The target was SoxS, a protein from Alphaproteobacteria, and the binder was a nanobody. The site on SoxS combined loops that offered backbone hydrogen bonds with a neighboring, largely hydrophobic helix face.

Target sequence: MLMVEQDGCAYCRMWNADLGPIYPKTPEGKLAPLEHVQLRSDWDSGLEIGPRPVFTPTFILLEGTREVGRIEGYPGEDFFWGLLGMALRSAGADLPQPQ

Starting nanobody: QVQLVESGGGLVQAGDSLRLSCAASGRTSSLYAVAWFRQAPGKEREFVAAILWKYDLTYYADSVRGRFTISKDNAKNTVNLRMNSLKSEDTAIYYCAAVSSPNIGGYGRPEGYDYWGQGTQVTVSS

Folding the sequences together gives this model.
């Protein structure tokens, strides 16, 4: 999964503080390892993705080079896990239903 | 740009049910999340329930989980809060809040919401 971020992004800092330390340890984080990319880089080169992000952070779930899900912005911890769970199950991942 | 009007408040007995409604008007097609907050006299405004408009994902404060249900009606542009098994501790002014941005930072953060209704009083007598 790509996390598209930029310098001065308050909600990027908030996600990194809230979820950054724990994400790699979760079932979701193991299924979709996170890569941090800068909005102003060539991060989308060679990828089959939808529209350029209009919010930072934006999380792009990839299957190979193809976008299969997206989370725009950081709505908060519980919202993020709910949205990520939906995106992963829609892509065919075997995860427990969110609460 | 978005106007919110709450309704359905009133005086009830402990154990009763009420249904609150939040009517949204204006530029409602861009709404991302709607939440209910409440404020009792002398207390801080506290989170009650939230719904992600686009995804029908719902979240509840622990104090109301299992008793309250948040839902939306797309045809009427309304969000409802059905409150069952009311307690005297539920007495408060209930506020509807909304935001059009996915950048909220947490469903329980009043600062994450841009639009607010004027509130509706719920009073639960024992």
């Amino acid at each position: 999964m790509l996390m598209v971020e930029q310098d001065g992004c308050a909600y990027c800092r908030m996600w990194n503080a809230d979820l950054g330390p724990i994400y790699p340890k979760t079932p979701e984080g193991k299924l979709a390892p996170l890569e941090h990319v800068q909005l102003r880089s060539d991060w989308d080169s060679g990828l089959e993705i939808g529209p350029r992000p209009v919010f930072t952070p934006t999380f792009i779930l990839l299957e190979g080079t193809r976008e299969v899900g997206r989370i725009e912005g950081y709505p908060g911890e519980d919202f993020f896990w709910g949205l990520l769970g939906m995106a992963l199950r829609s892509a065919g991942a075997d995860l427990p239903q969110p609460q | 740009q978005v106007q919110l009007v709450e309704s359905g408040g009133g005086l009830v007995q402990a154990g009763d049910s009420l249904r609150l409604s939040c009517a949204a008007s204006g530029r409602t097609s861009s709404l991302y999340a709607v939440a209910w907050f409440r404020q009792a006299p002398g207390k801080e405004r506290e989170f009650v329930a939230a719904i992600l408009w686009k995804y029908d994902l719902t979240y509840y404060a622990d104090s109301v989980r299992g008793r309250f249900t948040i839902s939306k009606d797309n045809a009427k542009n309304t969000v409802n809060l059905r409150m069952n098994s009311l307690k005297s501790e539920d007495t408060a002014i209930y506020y509807c809040a909304a935001v059009s941005s996915p950048n909220i930072g947490g469903y329980g953060r009043p600062e994450g919401y841009d639009y607010w209704g004027q509130g509706t009083q719920v009073t639960v007598s024992s």

In the starting complex, binder L52, Y55 and L57 of CDR2 covered the helix around target F79, L83 and M86, while binder Y59 and Y107 met target D78 and F79. CDR3 residues 102 to 106 followed the target loop from E72 to P75, and Y32 of CDR1 rested on target P75.

All structures and outcomes here were computed, and none was confirmed by experiment. Each candidate was built from and compared with the parent, meaning the best design up to that point.

## Candidate 1: L52E

The calculation strongly disfavored L52E. The binder's leucine had lain against target F79 and L83, whereas the glutamate met target Y11 in a different binding pose. Putting a charge against a hydrophobic patch probably unsettled the original arrangement, at least with the starting residues around it.

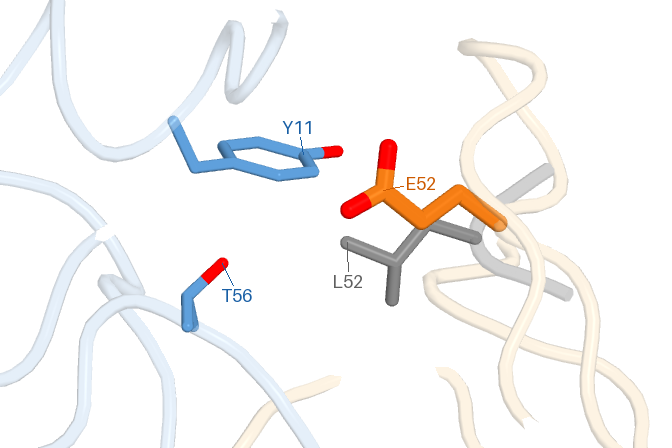
L52E near target Y11 and T56, with the parent overlaid on the candidate's pose, the old side chain gray, the new one orange and target residues blue. Dashes in these pictures mark polar contacts in a single prediction; a bond that most other predictions lack is treated as absent in the text.

## Candidate 2: Y32F, L52E, Y59L

Together, Y32F, L52E and Y59L were heavily disfavored. Binder E52 stayed against target F79 and L83 this time, and binder F32 reached them too. However, binder L59 lacked the tyrosine's hydrogen bond to the target D78 backbone, and binder G105 and G106 lost their backbone bonds to target P75. The cost could not be assigned to any one edit.

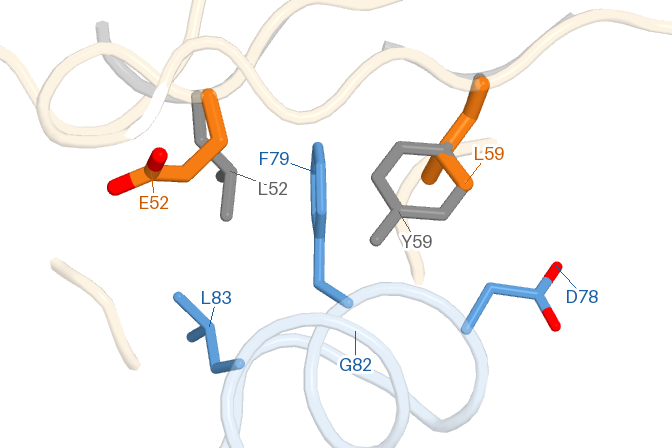
Y59L and L52E beside target D78, F79, G82 and L83.

## Candidate 3: L52S, N103F, I104M, G105R

The combination of L52S, N103F, I104M and G105R was disfavored by a wide margin, and no reliable complex emerged. In the parent, binder N103 had hydrogen-bonded to the backbone of target T56 and Y74. A phenylalanine side chain cannot do this, which offered one possible explanation.

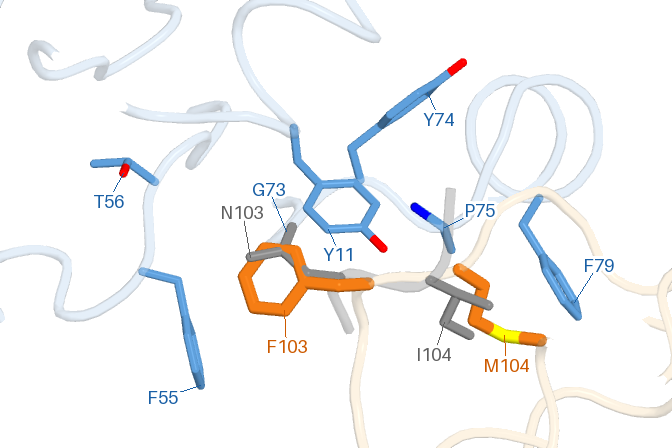
N103F and I104M among target Y11, T56, Y74, P75 and F79.

## Candidate 4: Y59L, I104M, G105K

Y59L, I104M and G105K made a strongly disfavored set. Binder M104 preserved the isoleucine's contacts, but L59 gave up the hydrogen bond to target D78. Binder K105 only grazed target Y11 and M14, where glycine had bonded to the backbone of target Y74 and P75. Binder N103 and G106 also lost backbone hydrogen bonds, suggesting a looser CDR3 with little in return.

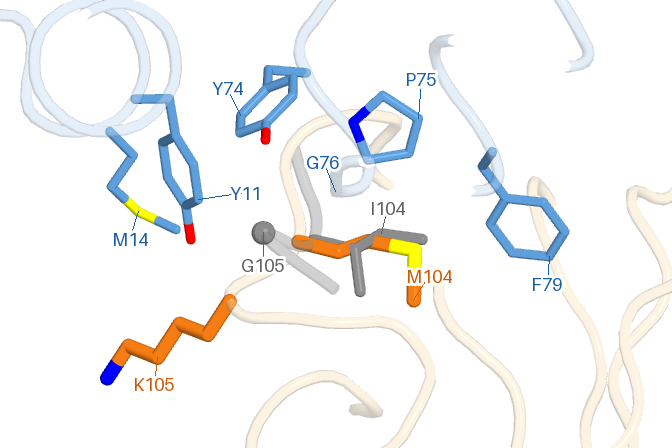
I104M and G105K near target Y11, M14, Y74 and P75.

## Candidate 5: Y55N, L57F, G106A

The calculation sharply disfavored Y55N with L57F and G106A, and could not place the nanobody with confidence. Binder Y55 and L57 had covered target L83 and M86, while the binder G106 backbone had bonded to target P75. Either reshaping that hydrophobic cover or restricting the flexible glycine could have hurt.

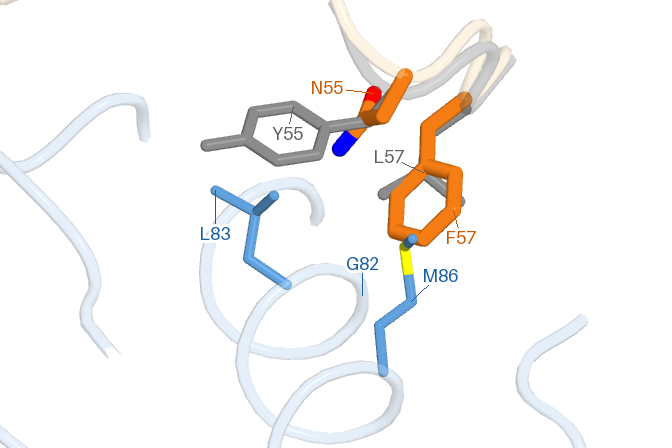
L57F and Y55N, superimposed on the parent's pose, by target G82, L83 and M86.

## Candidate 6: L52S, N103F, G105R, Y107P

With L52S, N103F, G105R and Y107P, the design was greatly disfavored. Its position on SoxS was too uncertain for new contacts to be read. The replaced residues had engaged both the target's helix and its loops, so both parts of the interface may have suffered.

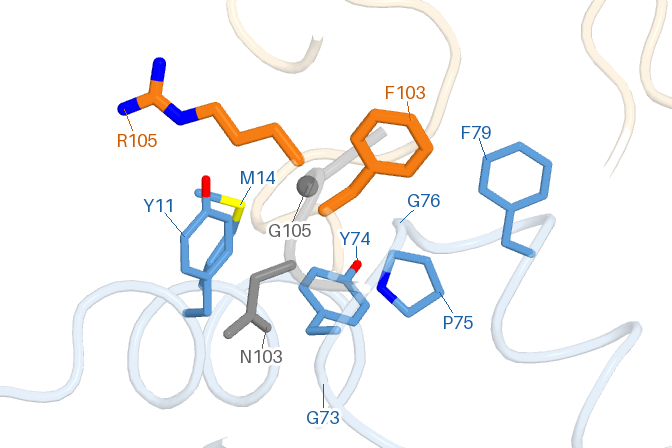
N103F and G105R, placed in the parent's pose, near target Y11, M14, Y74 and P75.

## Candidate 7: L52R, P102L, Y107V

L52R, P102L and Y107V were strongly disfavored as a group and yielded no trustworthy pose. The arginine brought a long, charged side chain to a position that had faced target F79 and L83. The leucine replaced a rigid proline that had nestled against target F55, E72 and G73. Either was a plausible liability, but neither was tested alone.

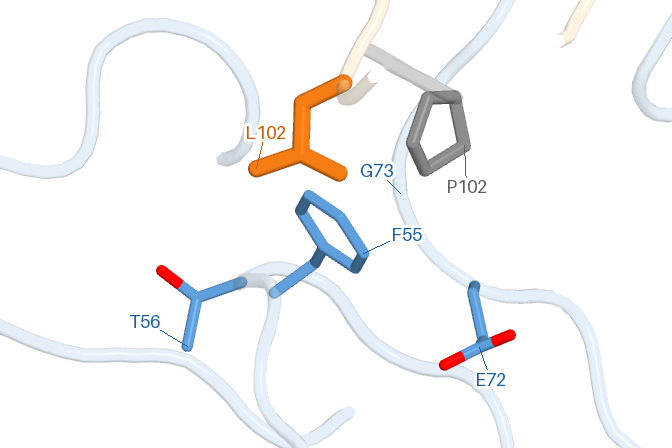
P102L, overlaid on the parent's pose, beside target F55, T56, E72 and G73.

## Candidate 8: Y107V

On its own, Y107V was favored by the calculation. The valine kept contact with target F79 but gave up the tyrosine's packing and hydrogen bond with target D78, and binder G105 lost its bond to target P75. These losses did not explain the gain. The result did suggest that the trouble in candidate 7 involved its other edits. Y107V was carried forward.

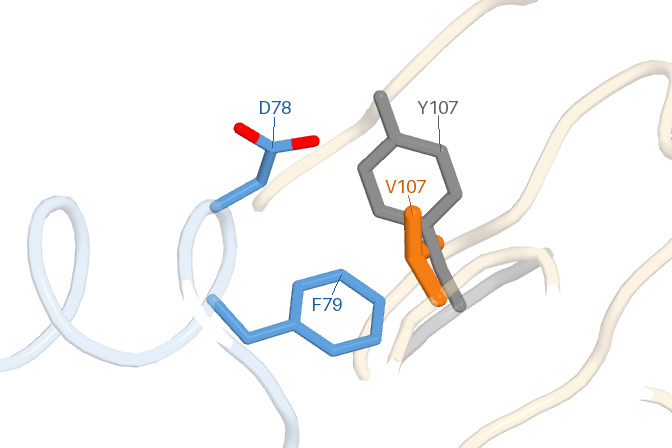
Y107V next to target D78 and F79.

## Candidate 9: A50G, S101N, P102K, G106Y

Against the new parent, A50G, S101N, P102K and G106Y were heavily disfavored, with no dependable placement on the target. Binder A50 had touched target F79, S101 had brushed target F55, and P102 and G106 had fitted along the target loop. Exchanging proline and glycine for large side chains may have distorted CDR3.

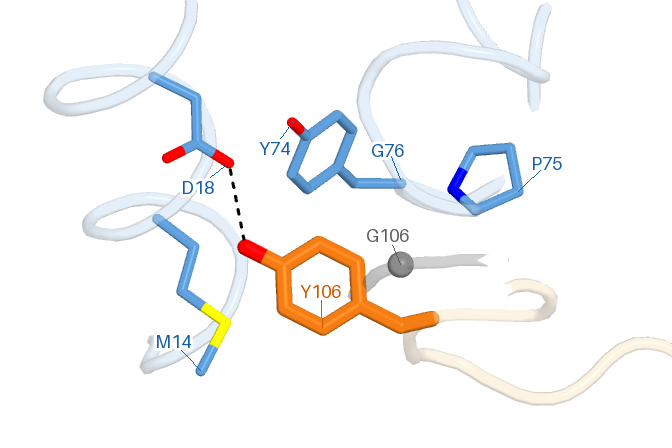
G106Y near target M14, D18, Y74, P75 and G76.

## Candidate 10: Y32F, Y59L, G105K, V107P

The calculation favored the combination of Y32F, Y59L, G105K and V107P. Binder F32 stayed on target P75, L59 on target D78 and F79, and P107 on target F79. Binder K105 traded the glycine's backbone bond with target Y74 for packing against target Y11. Hydrogen bonds from binder positions 59, 103 and 106 were also lost, while the binder P102 backbone gained one to target Y74.

CDR3 seemed to have settled differently, perhaps helped by the new proline. Y32F, Y59L and G105K had all appeared in disfavored sets, a reminder that a group's result says little about each member. All four edits entered the parent.

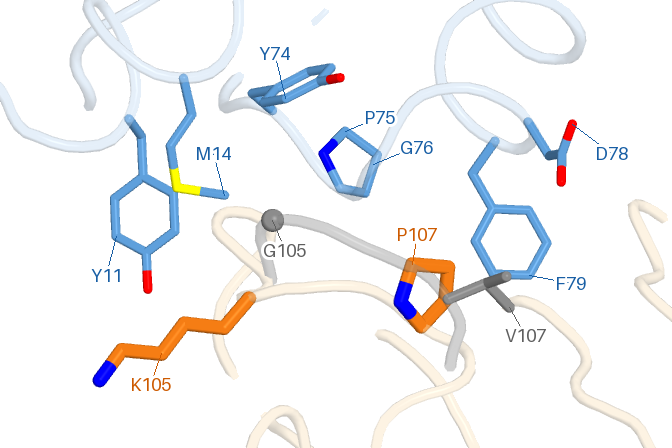
G105K and V107P with target Y11, Y74, P75, D78 and F79.

## Candidate 11: Y55H

The single edit Y55H was disfavored by a large margin and left the binding geometry uncertain. The binder's tyrosine had lain across target L83 and M86. Histidine is smaller and more polar, so it probably covered these hydrophobic side chains less well. That reading also fitted the asparagine in candidate 5.

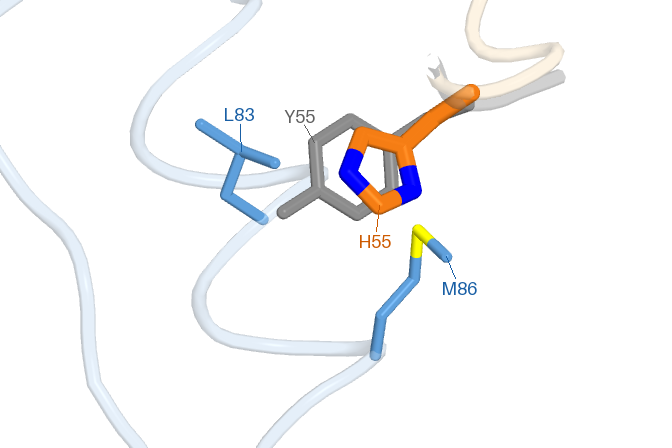
Y55H, superimposed on the parent's pose, beside target L83 and M86.

## Candidate 12: L52W

L52W was strongly disfavored. The tryptophan retained contact with target F79 and L83 and extended to target P75. Meanwhile, binder F32 shifted from target P75 to target F55, and binder K105 left target Y11. The bulky ring appeared to win its added contact by crowding out a neighbor.

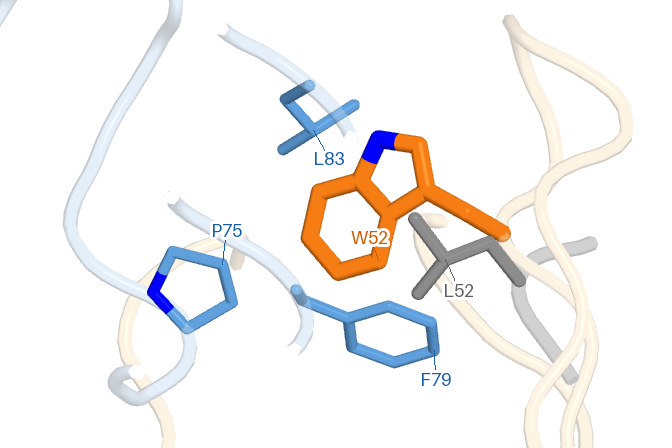
L52W against target P75, F79 and L83.

## Candidate 13: F32I, L52Y, T58L, P102A

The calculation heavily disfavored F32I, L52Y, T58L and P102A together and found no convincing pose. Binder T58 had only skimmed target F79, but F32, L52 and P102 had all been seated on the target. Crowding at position 52, loss of the aromatic ring at 32 and loss of the proline were all possible causes.

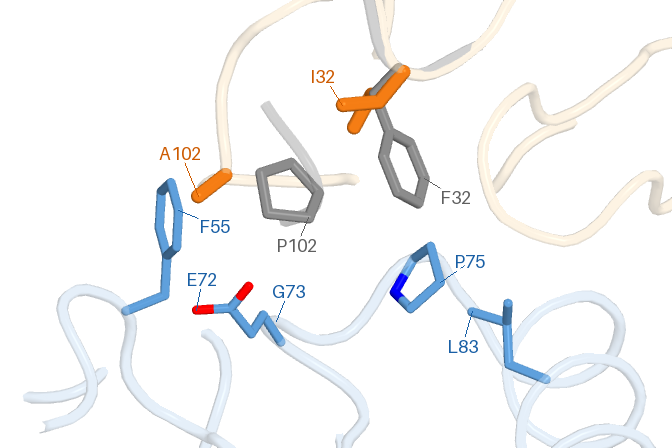
P102A and F32I, placed in the parent's pose, near target F55, E72, G73, P75 and L83.

## Candidate 14: L52E, I104M, P107R

L52E, I104M and P107R were favored in combination. Where proline had touched only target F79, binder R107 also formed a salt bridge with target D78. Binder M104 kept its contacts with target Y74 and P75 and added F79, while binder E52 lay against target F79 and L83 as leucine had. Binder F32 gained those same partners, and binder A33 reached target F79. In exchange, binder Y55, N103 and K105 lost contact with target L83, G73 and Y11, respectively.

The charge pair and closer packing around F79 plausibly drove the gain. L52E had been strongly disfavored alone in the starting design, and whether it now helped or was merely tolerated remained unknown. All three edits were kept.

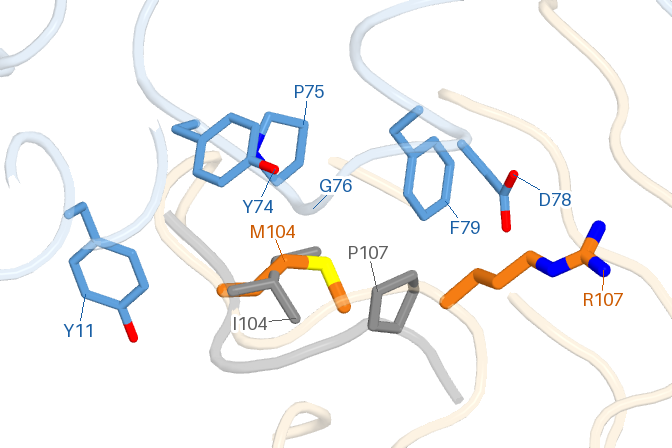
I104M and P107R among target Y74, P75, D78 and F79.

## Candidate 15: F32Y, L57I, L59Y, R107S

The set of F32Y, L57I, L59Y and R107S was greatly disfavored. The nanobody adopted another pose, and all the edited positions left the helix around target F79. Binder S107 hydrogen-bonded to target E72 and F55, and binder Y32 to the target Y74 backbone. These bonds apparently did not make up for the lost salt bridge and hydrophobic packing.

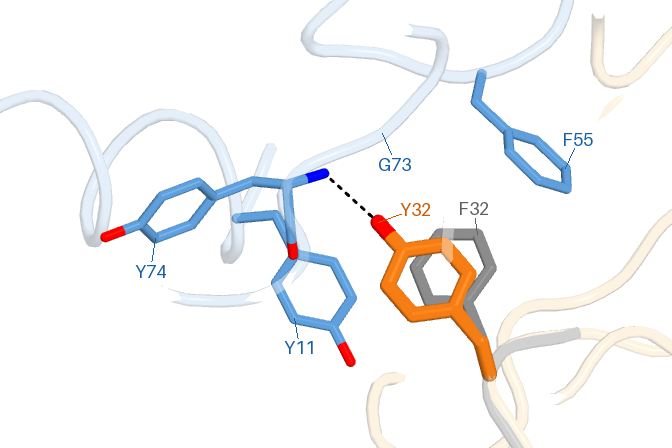
F32Y near target Y11, F55, G73 and Y74, with the parent overlaid on the candidate's pose.

## Candidate 16: F32Y

Tested alone, F32Y was strongly disfavored by the calculation. The binder's phenylalanine had fitted against target P75, F79 and L83, whereas tyrosine made only glancing contact with target F55 and E72. Binder P102 also lost its backbone bond to target Y74. Tyrosine had rested on P75 in the starting design, so its hydroxyl probably became a burden in this parent's more closely packed surroundings.

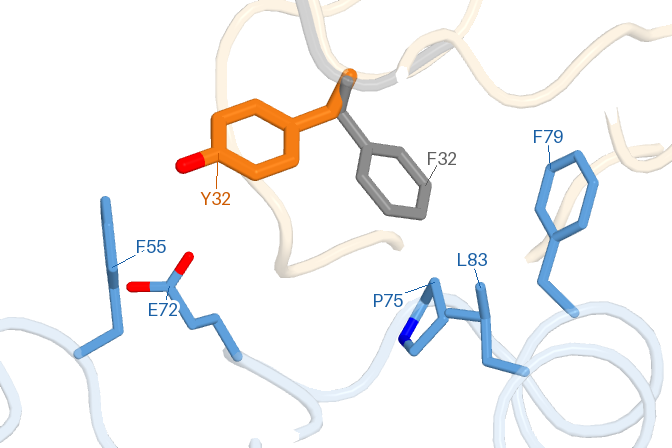
F32Y with target F55, E72, P75, F79 and L83.

## What the predictions favored

Candidate 14 was the best design overall, and the calculation favored it greatly over the start. It carried Y32F, L52E, Y59L, I104M, G105K and Y107R, and its interface was predicted with confidence.

Final nanobody: QVQLVESGGGLVQAGDSLRLSCAASGRTSSLFAVAWFRQAPGKEREFVAAIEWKYDLTLYADSVRGRFTISKDNAKNTVNLRMNSLKSEDTAIYYCAAVSSPNMKGRGRPEGYDYWGQGTQVTVSS

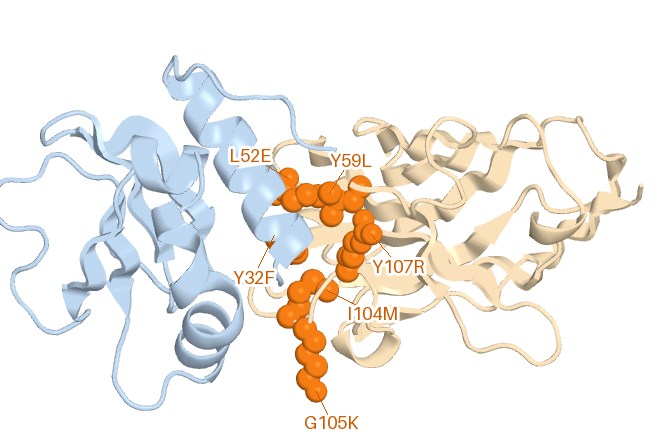
The whole final complex, with SoxS pale blue, the nanobody pale orange and the side chains that differ from the start as orange spheres.

The predictions favored a binder that surrounded target F79 and covered nearby L83 and M86 with mostly nonpolar groups. Single edits gave the clearest evidence: phenylalanine was preferred to tyrosine at binder position 32 in the final setting, and tyrosine to histidine at 55. Leucines at 57 and 59, methionine at 104 and small alanines at 33 and 50 completed the cover, though none was tested separately.

Along the target loops, the favored designs all kept binder P102, the N103 side chain bonded to the backbone of target T56 and Y74, and a backbone bond from binder position 104 to target Y74. Position 107 accepted varied side chains that touched target F79, and the best design used an arginine there that also paired with target D78.

The predictions argued against bulky aromatics at binder position 52, against smaller polar residues at 55, and against combinations that replaced P102, N103 or G106. Leucine suited position 52 in several parents, while glutamate appeared in a favored design only in a remodeled interface that included M104 and R107.